Target, a DUF6972 domain-containing protein from Cyanophyceae: MQRLLQREGFVHVFNDEATMLRVAQAIIENGEFTGIIRNNERYGLYFASAIGYRIDINGSQIPLHYGEIKVTGDKYHVIPRTRPSQ
Starting design, an antibody Fv given as heavy chain then light chain: VH: QVQLVQSGAEVKETGESLNISCKVSGNDSTYLDISWVRQMPGNGLEWMGRILDRFGVINYRPSFQGHVTISADKSTSTAYLQWRSLKASDTAMYYCARPLRKDRPSIKSRWGLAIWGQGTMVTVSS VL: EIVMTQSPLTLPVTPGAPASISCRSSQSLLRYKGKNFLDWYLQKPGQSPQLLIYLASKRASGVPDRFSGSGSGTDFTLKISRVEAEDVGVYYCMQSLRYDDFGQGTRLEIK

Predicted structure:
């Protein structure tokens, strides 16, 4: 958390683990392909309610409504965002 | 056995609002993964958007974003397609459709739109 | 944006003869684990569409085995080994990779 804040000036976090798992399941089942970044496929969906927050170094928060998975081989990582990567 | 039952035909004037419905009946009626498809007279099929009610997701094809509203009510197992202000170009047949429920979900394990409603004809005159 | 193009747009066929319908996408539909995100639908006259083929080659439940799908990437084919009168209608391919998008349709007619 602090390293990302120092390097990026903000971090993206899910509301909780249950939200992260629900978002991941939704995208695994229904995600729309949005592109390939550094050889990793990206899939995502927009959610009606906020799924997480962008938090800056001052503690200010912006709600996030876009969930994205990055596929690496047979693994994936789920990230809350404002919009598709790139 | 799952069925999608749509509301009846509509004859409307430009500028009027409209709400058409798609009720899921039979087994697994709380699975509200519903797509809406438009077919203008003499034309092909156009996917408009979908709701994934289990996940709080609503997707629109960009050309329909802002022109229609898709929603659902889990308590009545019904999905809706709504217009605030109809145009003559909204004259079309509207279908709702749903995939089969997946037993083993994987990344993009979609099974296609296996279950279709009977269609709702909407006629908009000026 | 993925553009879906079908050919031919109209296909007259003698009863009992084979038929072949082509679908081409502007971007590859081949993604995760070799899956092709392409479906085929039939709309018989006066009826709702029905799913025939999903993931390019898998037949939906209740679809006769005279229907088969093939192809990968950007080029896909639906084949009917022996056309029957009940096969008359409009055939649509649909990509399901982004926004779900139909081809313009191929109307199959009996000669």
């Amino acid at each position: 958390m602090q390293r990302l804040l120092q390097r990026e000036g903000f971090v993206h976090v899910f509301n909780d683990e249950a939200t992260m798992l629900r978002v991941a399941q939704a995208i695994i089942e229904n995600g729309e392909f949005t592109g390939i970044i550094r050889n990793n496929e990206r899939y995502g969906l927009y959610f009606a309610s906020a799924i997480g927050y962008r938090i800056d170094i001052n503690g200010s928060q912006i709600p996030l409504h876009y969930g994205e998975i990055k596929v690496t081989g047979d693994k994936y990582h789920v990230i809350p965002r404002t919009r598709p990567s790139q | 056995q799952v069925q999608l039952v749509q509301s009846g035909a509509e004859v409307k004037e430009t500028g009027e609002s409209l709400n058409i419905s798609c009720k899921v009946s039979g087994n697994d009626s709380t699975y509200l993964d519903i797509s809406w498809v438009r077919q203008m007279p003499g034309n092909g099929l156009e996917w408009m958007g979908r709701i994934l009610d289990r996940f709080g997701v609503i997707n629109y094809r960009p050309s329909f974003q802002g022109h229609v509203t898709i929603s659902a009510d889990k308590s009545t197992s019904t999905a809706y397609l709504q217009w605030r202000s109809l145009k003559a170009s909204d004259t079309a047949m509207y279908y709702c459709a749903r995939p089969l429920r997946k037993d083993r979900p994987s990344i993009k394990s979609r099974w296609g739109l296996a279950i279709w409603g009977q269609g709702t004809m909407v006629t908009v005159s000026s | 944006e993925i553009v879906m193009t079908q050919s031919p747009l109209t296909l007259p066929v003698t009863p009992g003869a084979p038929a072949s319908i082509s679908c081409r996408s502007s971007q590859s539909l081949l993604r995760y684990k070799g899956k092709n995100f392409l479906d085929w639908y039939l709309q018989k006259p006066g009826q709702s569409p029905q799913l025939l083929i999903y993931l390019a080659s898998k037949r939906a439940s209740g679809v006769p085995d005279r229907f088969s799908g093939s192809g990968s990437g950007t080029d896909f084919t639906l084949k009917i080994s022996r056309v029957e009168a009940e096969d008359v209608g409009v055939y649509y391919c649909m990509q399901s990779l982004r926004y779900d998008d139909f081809g313009q349709g191929t109307r199959l007619e009996i000669k």

Residues are numbered sequentially along each chain. No binding was measured; the structures and the effects reported here were both computed with a structure prediction model.

## The site

The binding site combined a target helix (Arg22 to Asn30) with neighboring strands that carried Glu32, Phe33, Glu41, Tyr43, Leu45 and Phe47. It was partly greasy and partly acidic. In the starting design, heavy-chain CDR-H2 spanned both parts: Phe55 lay against the target's Arg22, Gln25 and Ala26, Val57 against Leu45 and Phe47, and Arg54 paired with Glu29. Heavy-chain Ile107 in CDR-H3 reached Ile28, Tyr43 and Val71. The light chain covered the edge around Phe33 and Glu41.

## Heavy-chain Arg110 and light-chain Tyr99

The first mutant carried lysine in place of heavy-chain Arg110 (CDR-H3) and glycine in place of light-chain Tyr99 (CDR-L3). The calculation neither favored nor disfavored it, and the starting design remained the best design so far. Residue 110 touched the target's Glu29 only lightly before and after, perhaps because both side chains are positively charged. Gly99 formed a backbone hydrogen bond to Glu32.

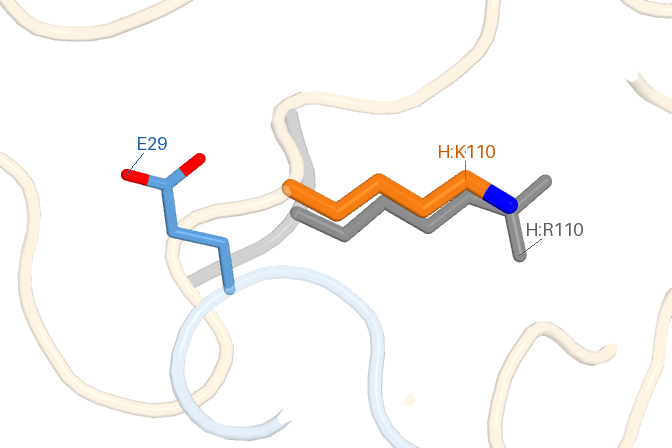
Lysine in place of heavy-chain Arg110, with the old side chain in gray, the new one in orange and the target's Glu29 in blue. Here and below, any dashes link polar atoms that lie close in one sampled model; the text counts only contacts that most of the models share.

## Heavy-chain Ser106 and Ile107

Here glutamate took the place of heavy-chain Ser106 and leucine the place of Ile107, both in CDR-H3. The predicted effect was close to nil, and neither edit was kept. Leu107 held the target's Ile28 but gave up Tyr43 and Val71, while Arg110 gained a backbone pairing with Glu29. Leucine is as greasy as isoleucine, which may be why the exchange cost little.

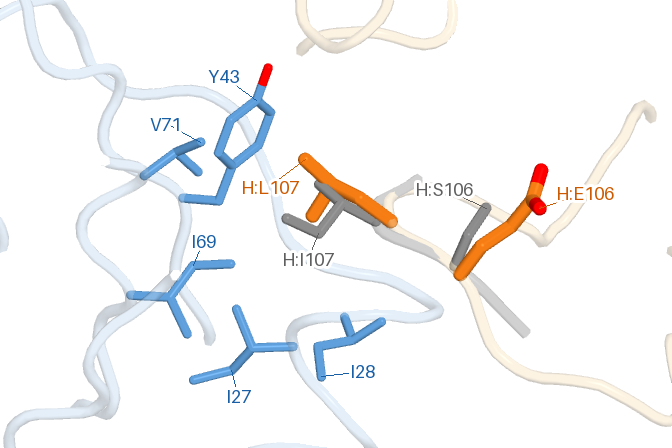
Leucine in place of heavy-chain Ile107 and glutamate in place of Ser106, near the target's Ile28, Tyr43 and Val71.

## Heavy-chain Gly56, light-chain Arg31 and Tyr32

This mutant had lysine in place of heavy-chain Gly56 (CDR-H2), and glutamine and valine in place of light-chain Arg31 and Tyr32 (CDR-L1). It was strongly disfavored by the calculation and was dropped. Gly56 had paired backbone to backbone with the target's Ala48, Arg31 had covered Phe33 and Glu41, and Tyr32 had touched Val71. The mutant's own placement was too uncertain to read. Lysine's long side chain may not have fitted where glycine sat so close.

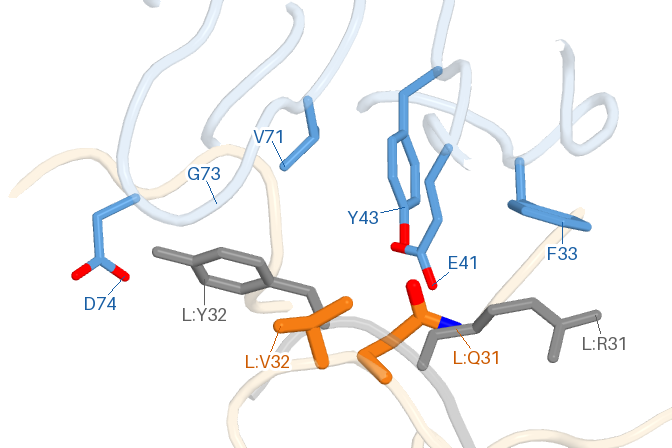
Valine in place of light-chain Tyr32 and glutamine in place of Arg31, laid onto the earlier design's pose near the target's Phe33 and Glu41.

## Heavy-chain Pro105 and light-chain Arg98

Tyrosine replaced heavy-chain Pro105 (CDR-H3) and glutamate replaced light-chain Arg98 (CDR-L3). The predicted effect was strongly negative, so both were discarded. Pro105 had rested on the target's Glu29, and Arg98 had made slight contact with Glu32 and Phe33; no reliable new contacts emerged. Placing a negative charge near Glu32 probably hurt, though the tyrosine could share the blame.

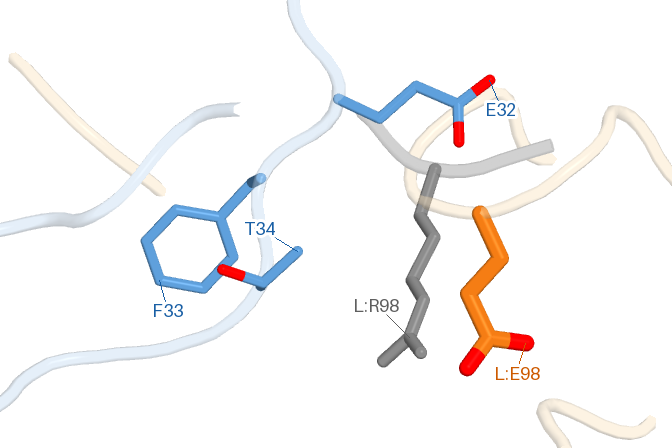
Glutamate in place of light-chain Arg98, near the target's Glu32 and Phe33.

## Heavy-chain Ile107 and light-chain Arg98

Leucine in place of heavy-chain Ile107 returned, now with serine in place of light-chain Arg98. The pair was favored by the calculation, and both edits were carried forward as the best design so far. Leu107 again lay on the target's Ile28. Ser98 settled against Phe33, its side chain hydrogen-bonding to that residue's backbone, which a small polar group can do at close range. Heavy-chain Asn59 also gained a hydrogen bond to the backbone of Tyr46, while Arg50 lost one to Asn30. The leucine had made no clear difference beside Glu106, which hints at the serine without proving its role.

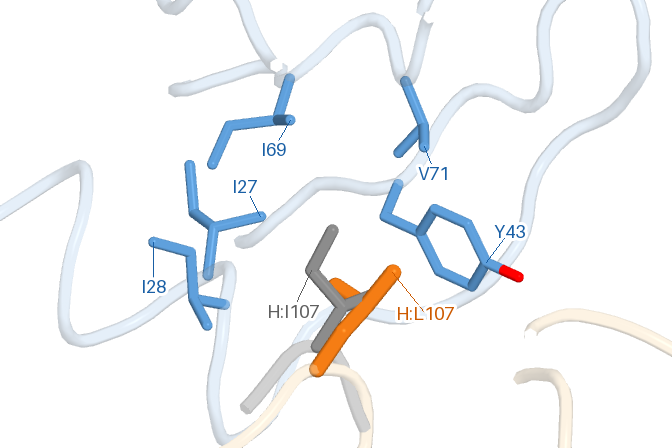
Leucine in place of heavy-chain Ile107, near the target's Ile28, Tyr43 and Val71.

## Heavy-chain Leu52 and Ile58, light-chain Tyr99

The next mutant brought glutamine in place of heavy-chain Leu52 and threonine in place of Ile58 (both CDR-H2), with glutamate in place of light-chain Tyr99. The calculation disfavored it heavily, and the best design so far stood. Leu52 had covered the target's Asn30, Ile58 had paired with the backbone of Tyr46 and lain on Ala48, and Tyr99 had sat against Glu32. No dependable pose replaced these. Glu99 would have faced a like charge in Glu32, a likely part of the loss.

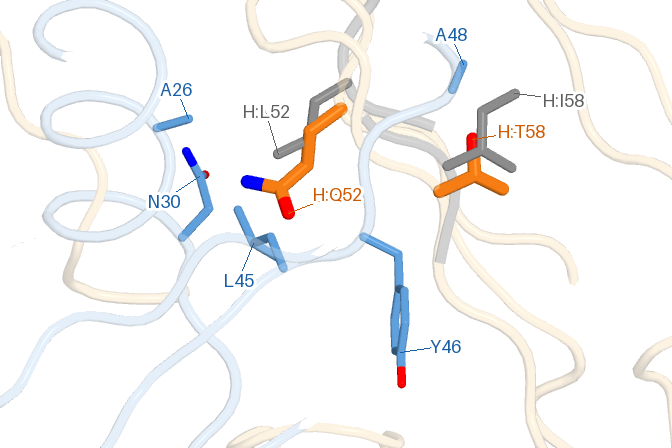
Glutamine in place of heavy-chain Leu52 and threonine in place of Ile58, laid onto the earlier design's pose near the target's Asn30, Tyr46 and Ala48.

## Heavy-chain Pro105, light-chain Arg31 and Tyr99

Arginine stood in place of heavy-chain Pro105, tyrosine in place of light-chain Arg31 and threonine in place of light-chain Tyr99. The predicted effect was strongly negative, and nothing was kept. Before the edits, Pro105 touched the target's Glu29, Arg31 covered Phe33 and Glu41, and Tyr99 sat on Glu32. The new arrangement could not be modelled reliably. Removing the positive charge beside Glu41 may have contributed.

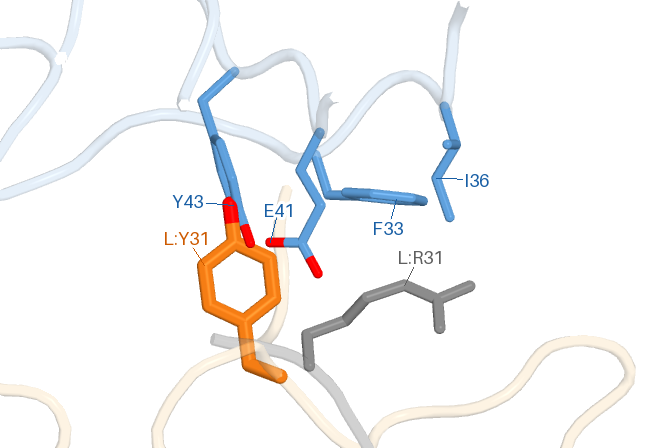
Tyrosine in place of light-chain Arg31, laid onto the earlier design's pose near the target's Phe33 and Glu41.

## Heavy-chain Asp33 and Phe55

Two heavy-chain edits came next: asparagine in place of Asp33 (CDR-H1) and tyrosine in place of Phe55 (CDR-H2). They were disfavored by the calculation, plainly but not drastically, and the best design so far was unchanged. On paper the contacts improved. Asn33 hydrogen-bonded to the target's Asn30, Tyr55 to Glu29, and Arg50 paired with Glu32. The one listed loss was the backbone hydrogen bond from residue 55 to Arg22, so the contacts do not really account for the result.

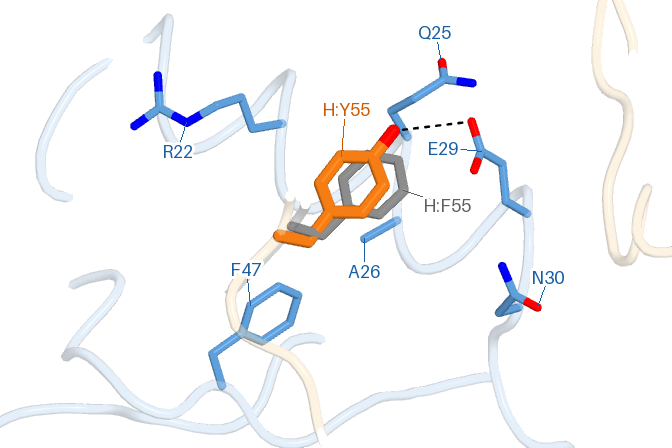
Tyrosine in place of heavy-chain Phe55, near the target's Arg22, Gln25, Ala26 and Glu29.

## Heavy-chain Val57 and light-chain Lys33

Methionine went in place of heavy-chain Val57 (CDR-H2) and leucine in place of light-chain Lys33 (CDR-L1). The mutant was strongly disfavored and was set aside. Val57 had filled a greasy spot between the target's Leu45 and Phe47, whereas Lys33 had only grazed Asp74. With no trustworthy new pose, the cause stays open; methionine's greater length may have been too much for the spot.

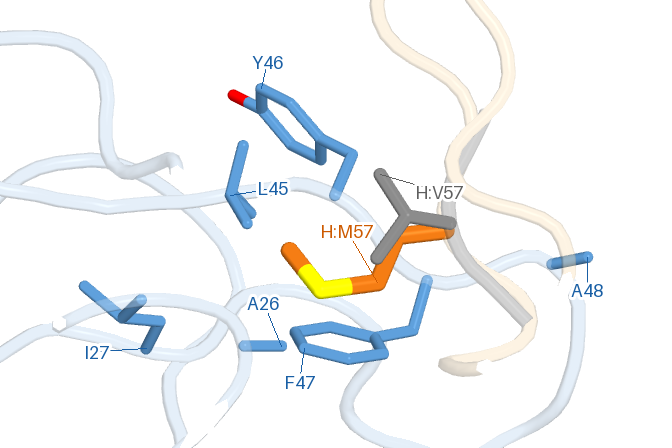
Methionine in place of heavy-chain Val57, laid onto the earlier design's pose near the target's Leu45 and Phe47.

## Heavy-chain Phe55 and Arg110, light-chain Tyr32

This mutant combined tryptophan in place of heavy-chain Phe55, lysine in place of heavy-chain Arg110 and alanine in place of light-chain Tyr32. Its predicted effect was positive, and all three edits joined the best design so far. Trp55 kept the backbone hydrogen bond to the target's Arg22 and covered Arg22, Gln25 and Ala26, probably helped by its larger aromatic surface. Lys110 exchanged contacts with Glu29 and Glu32 for a hydrogen bond to Asn30, and heavy-chain Arg50 now paired with Glu32. Ala32 left Val71 uncovered, but light-chain Arg31 formed a salt bridge with Glu41. The separate contributions cannot be told apart.

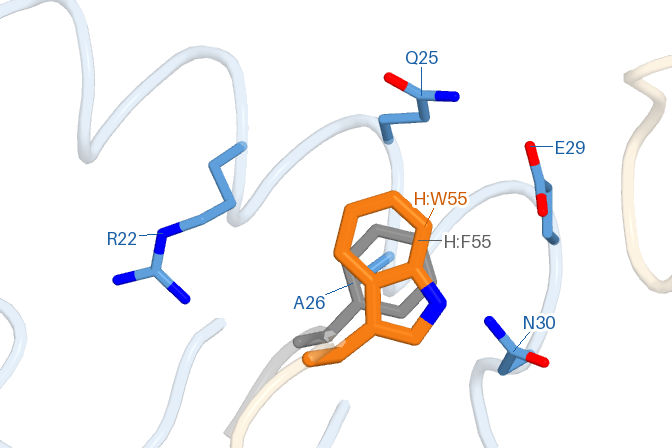
Tryptophan in place of heavy-chain Phe55, near the target's Arg22, Gln25 and Ala26.

## Light-chain Leu97 and Ser98

Histidine in place of light-chain Leu97 and threonine in place of Ser98 altered CDR-L3. The calculation strongly disfavored them, and neither was adopted. His97 still lay on the target's Phe33 but lost the backbone pairing there, and Thr98 lost its side chain's hydrogen bond to the Phe33 backbone. Histidine is more polar than leucine, which may suit Phe33 less well. Heavy-chain hydrogen bonds to Asn30 and Tyr46 disappeared too.

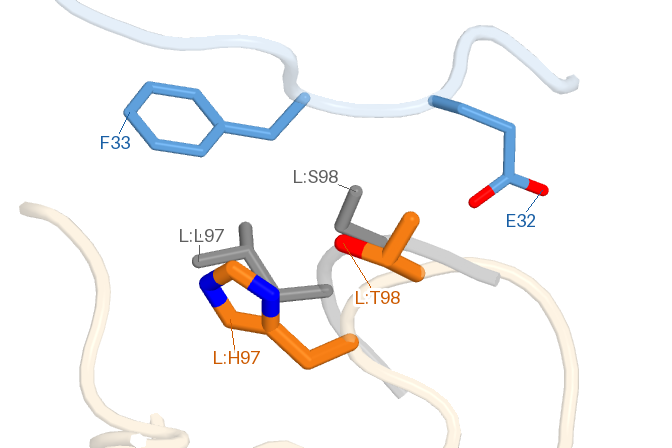
Histidine in place of light-chain Leu97 and threonine in place of Ser98, near the target's Glu32 and Phe33.

## Heavy-chain Asp33 and Leu52

Threonine in place of heavy-chain Asp33 was joined by tyrosine in place of Leu52. The predicted effect was strongly negative, leaving the best design so far as it was. Tyr52 still covered the target's Asn30, and Lys110 gained a salt bridge with Glu32. Against that, Arg50 lost its hydrogen bond to the Asn30 backbone, and Trp55 its backbone bond to Arg22. Tyrosine's extra bulk may have disturbed the loop.

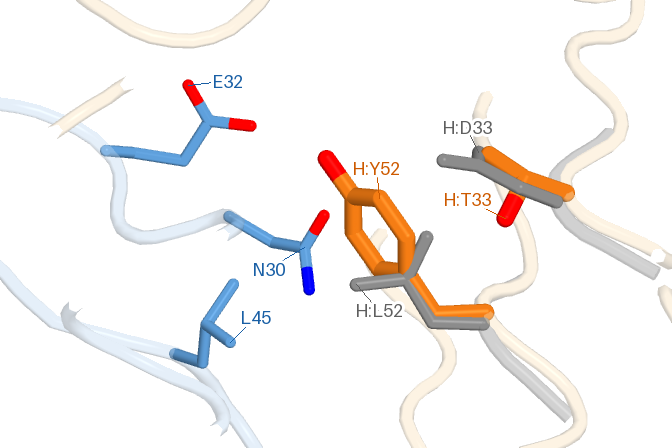
Tyrosine in place of heavy-chain Leu52 and threonine in place of Asp33, near the target's Asn30 and Glu32.

## Heavy-chain Val57, Asn59 and Ser106

Leucine replaced heavy-chain Val57, isoleucine replaced Asn59 and histidine replaced Ser106. This mutant was strongly disfavored and not kept. Leu57 held the target's Phe47 but released Leu45. Ile59 kept Leu45 but lost the hydrogen bond to the Tyr46 backbone, as expected of a side chain with no polar group. Residue 106 changed little, while the pairings of Arg50 with Glu32 and Gly56 with Ala48 vanished.

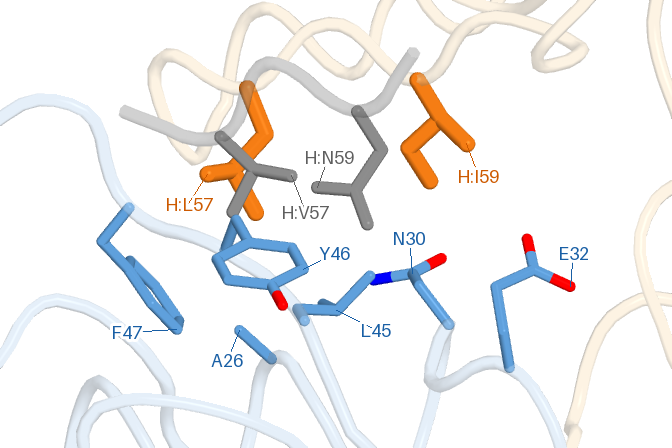
Leucine in place of heavy-chain Val57 and isoleucine in place of Asn59, near the target's Leu45, Tyr46 and Phe47.

## Heavy-chain Trp55 and Pro105, light-chain Ser98

Glutamate in place of heavy-chain Trp55 was combined with lysine in place of Pro105 and isoleucine in place of light-chain Ser98. The calculation disfavored the mutant by a wide margin, and it was rejected. Glu55 kept only the target's Ala26 and sat near Glu29, where like charges should repel. Ile98 covered Phe33 without the serine's hydrogen bond, and Asn59 lost its contacts with Tyr46.

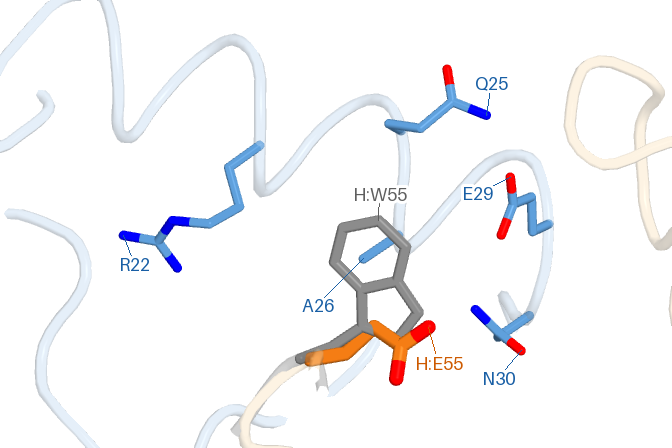
Glutamate in place of heavy-chain Trp55, near the target's Arg22, Ala26 and Glu29.

## Heavy-chain Trp55, Val57 and Asn59

Three CDR-H2 residues changed together: leucine in place of heavy-chain Trp55, isoleucine in place of Val57 and tyrosine in place of Asn59. The predicted effect was strongly negative, and the best design so far was retained. These positions had covered the target from Arg22 to Phe47, and no reliable pose took over. Leucine lacks tryptophan's broad aromatic face, one plausible reason among several.

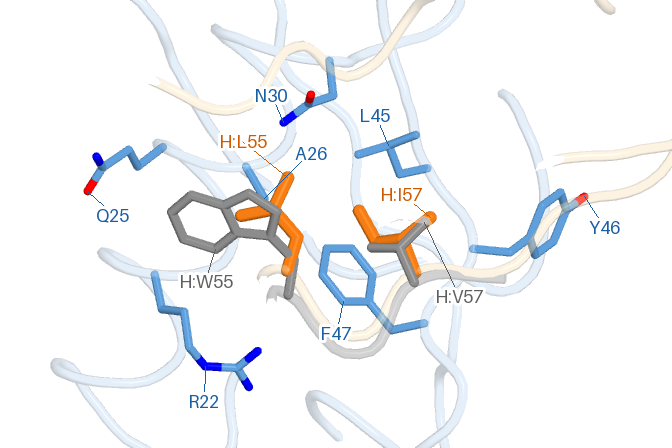
Leucine in place of heavy-chain Trp55 and isoleucine in place of Val57, laid onto the earlier design's pose near the target's Arg22, Gln25, Leu45 and Phe47.

## Heavy-chain Trp55 and light-chain Tyr99

Tyrosine in place of heavy-chain Trp55 was tried with glycine in place of light-chain Tyr99. The pair was disfavored, to a moderate degree, and was not carried forward. Tyr55 still covered the target's Arg22, Gln25 and Ala26 and hydrogen-bonded to Gln25 and Glu29, but the backbone bond to Arg22 was gone, as with the earlier tyrosine. Gly99 kept little of Glu32, having no side chain to offer. Arg50 also lost its contacts with Asn30 and Glu32.

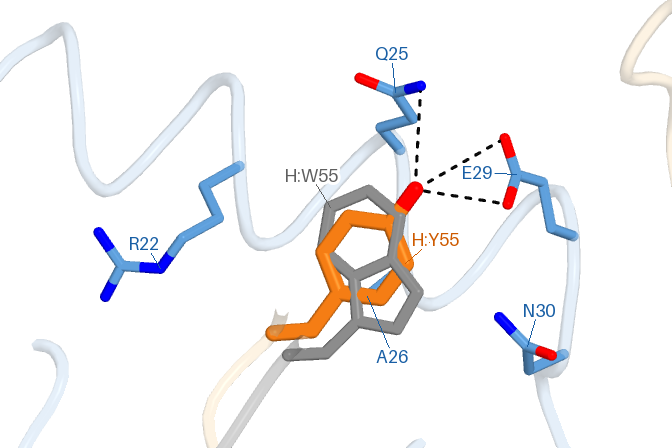
Tyrosine in place of heavy-chain Trp55, near the target's Arg22, Gln25, Ala26 and Glu29.

## Heavy-chain Arg50 and Asn59, light-chain Leu97

Isoleucine in place of heavy-chain Arg50, leucine in place of heavy-chain Asn59 and isoleucine in place of light-chain Leu97 made up this mutant. It was strongly disfavored by the calculation, and none of it was kept. Arg50 had paired with the target's Glu32, Asn59 had bonded to the Tyr46 backbone, and Leu97 had covered Phe33. No firm pose followed. An uncharged isoleucine cannot answer Glu32, which may explain part of the loss.

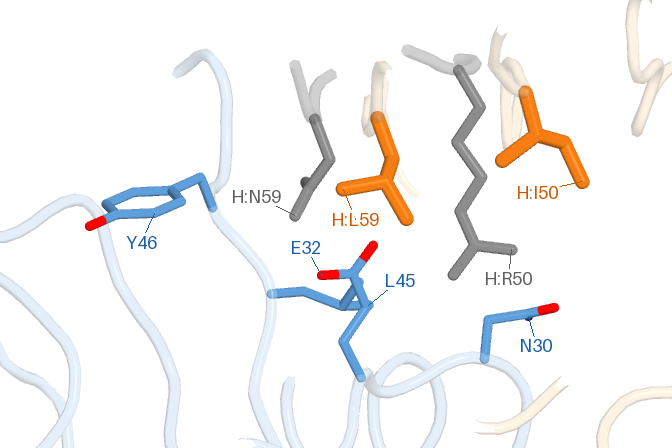
Leucine in place of heavy-chain Asn59 and isoleucine in place of Arg50, near the target's Asn30, Glu32, Leu45 and Tyr46.

## The final design

The best design overall was the one reached with Trp55. It differed from the start by heavy-chain Trp55, Leu107 and Lys110 and light-chain Ala32 and Ser98. The calculation favored it over the start by a large margin, with a confidently modelled interface.

Final design, heavy chain then light chain: VH: QVQLVQSGAEVKETGESLNISCKVSGNDSTYLDISWVRQMPGNGLEWMGRILDRWGVINYRPSFQGHVTISADKSTSTAYLQWRSLKASDTAMYYCARPLRKDRPSLKSKWGLAIWGQGTMVTVSS VL: EIVMTQSPLTLPVTPGAPASISCRSSQSLLRAKGKNFLDWYLQKPGQSPQLLIYLASKRASGVPDRFSGSGSGTDFTLKISRVEAEDVGVYYCMQSLSYDDFGQGTRLEIK

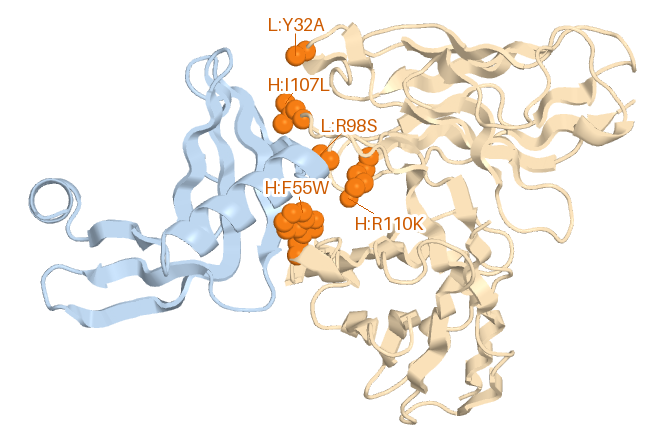
The whole final complex, with the target in pale blue, the binder in pale orange and the side chains that differ from the start as orange spheres.

## What this target wants from a binder

The predictions favored a large aromatic at heavy-chain 55, over the target's Arg22, Gln25 and Ala26. Phenylalanine served and tryptophan was in the final design, while mutants with tyrosine, leucine or glutamate there all lost ground. Around it, they favored keeping Leu52 on Asn30, compact Val57 on Leu45 and Phe47, Gly56 close to Ala48, and Asn59 bonded to the Tyr46 backbone. Every replacement at these four positions fell in a strongly disfavored mutant, though always in company.

Positive charge suited the acidic patches: heavy-chain Arg50 near Glu32 and light-chain Arg31 near Glu41. Heavy-chain 110 accepted arginine or lysine, and 107 a greasy isoleucine or leucine. On the light chain, Leu97 and a small, hydrogen-bonding Ser98 suited Phe33, while alanine at 32 was tolerated.

The clearest thing to avoid was new negative charge at heavy-chain 55 or light-chain 98 and 99, close to Glu29 or Glu32, although glutamate at heavy-chain 106 did no evident harm. Replacing heavy-chain Pro105 also looked unwise, but never in isolation. Since most edits were tested together, these are leanings of the model, best checked one residue at a time.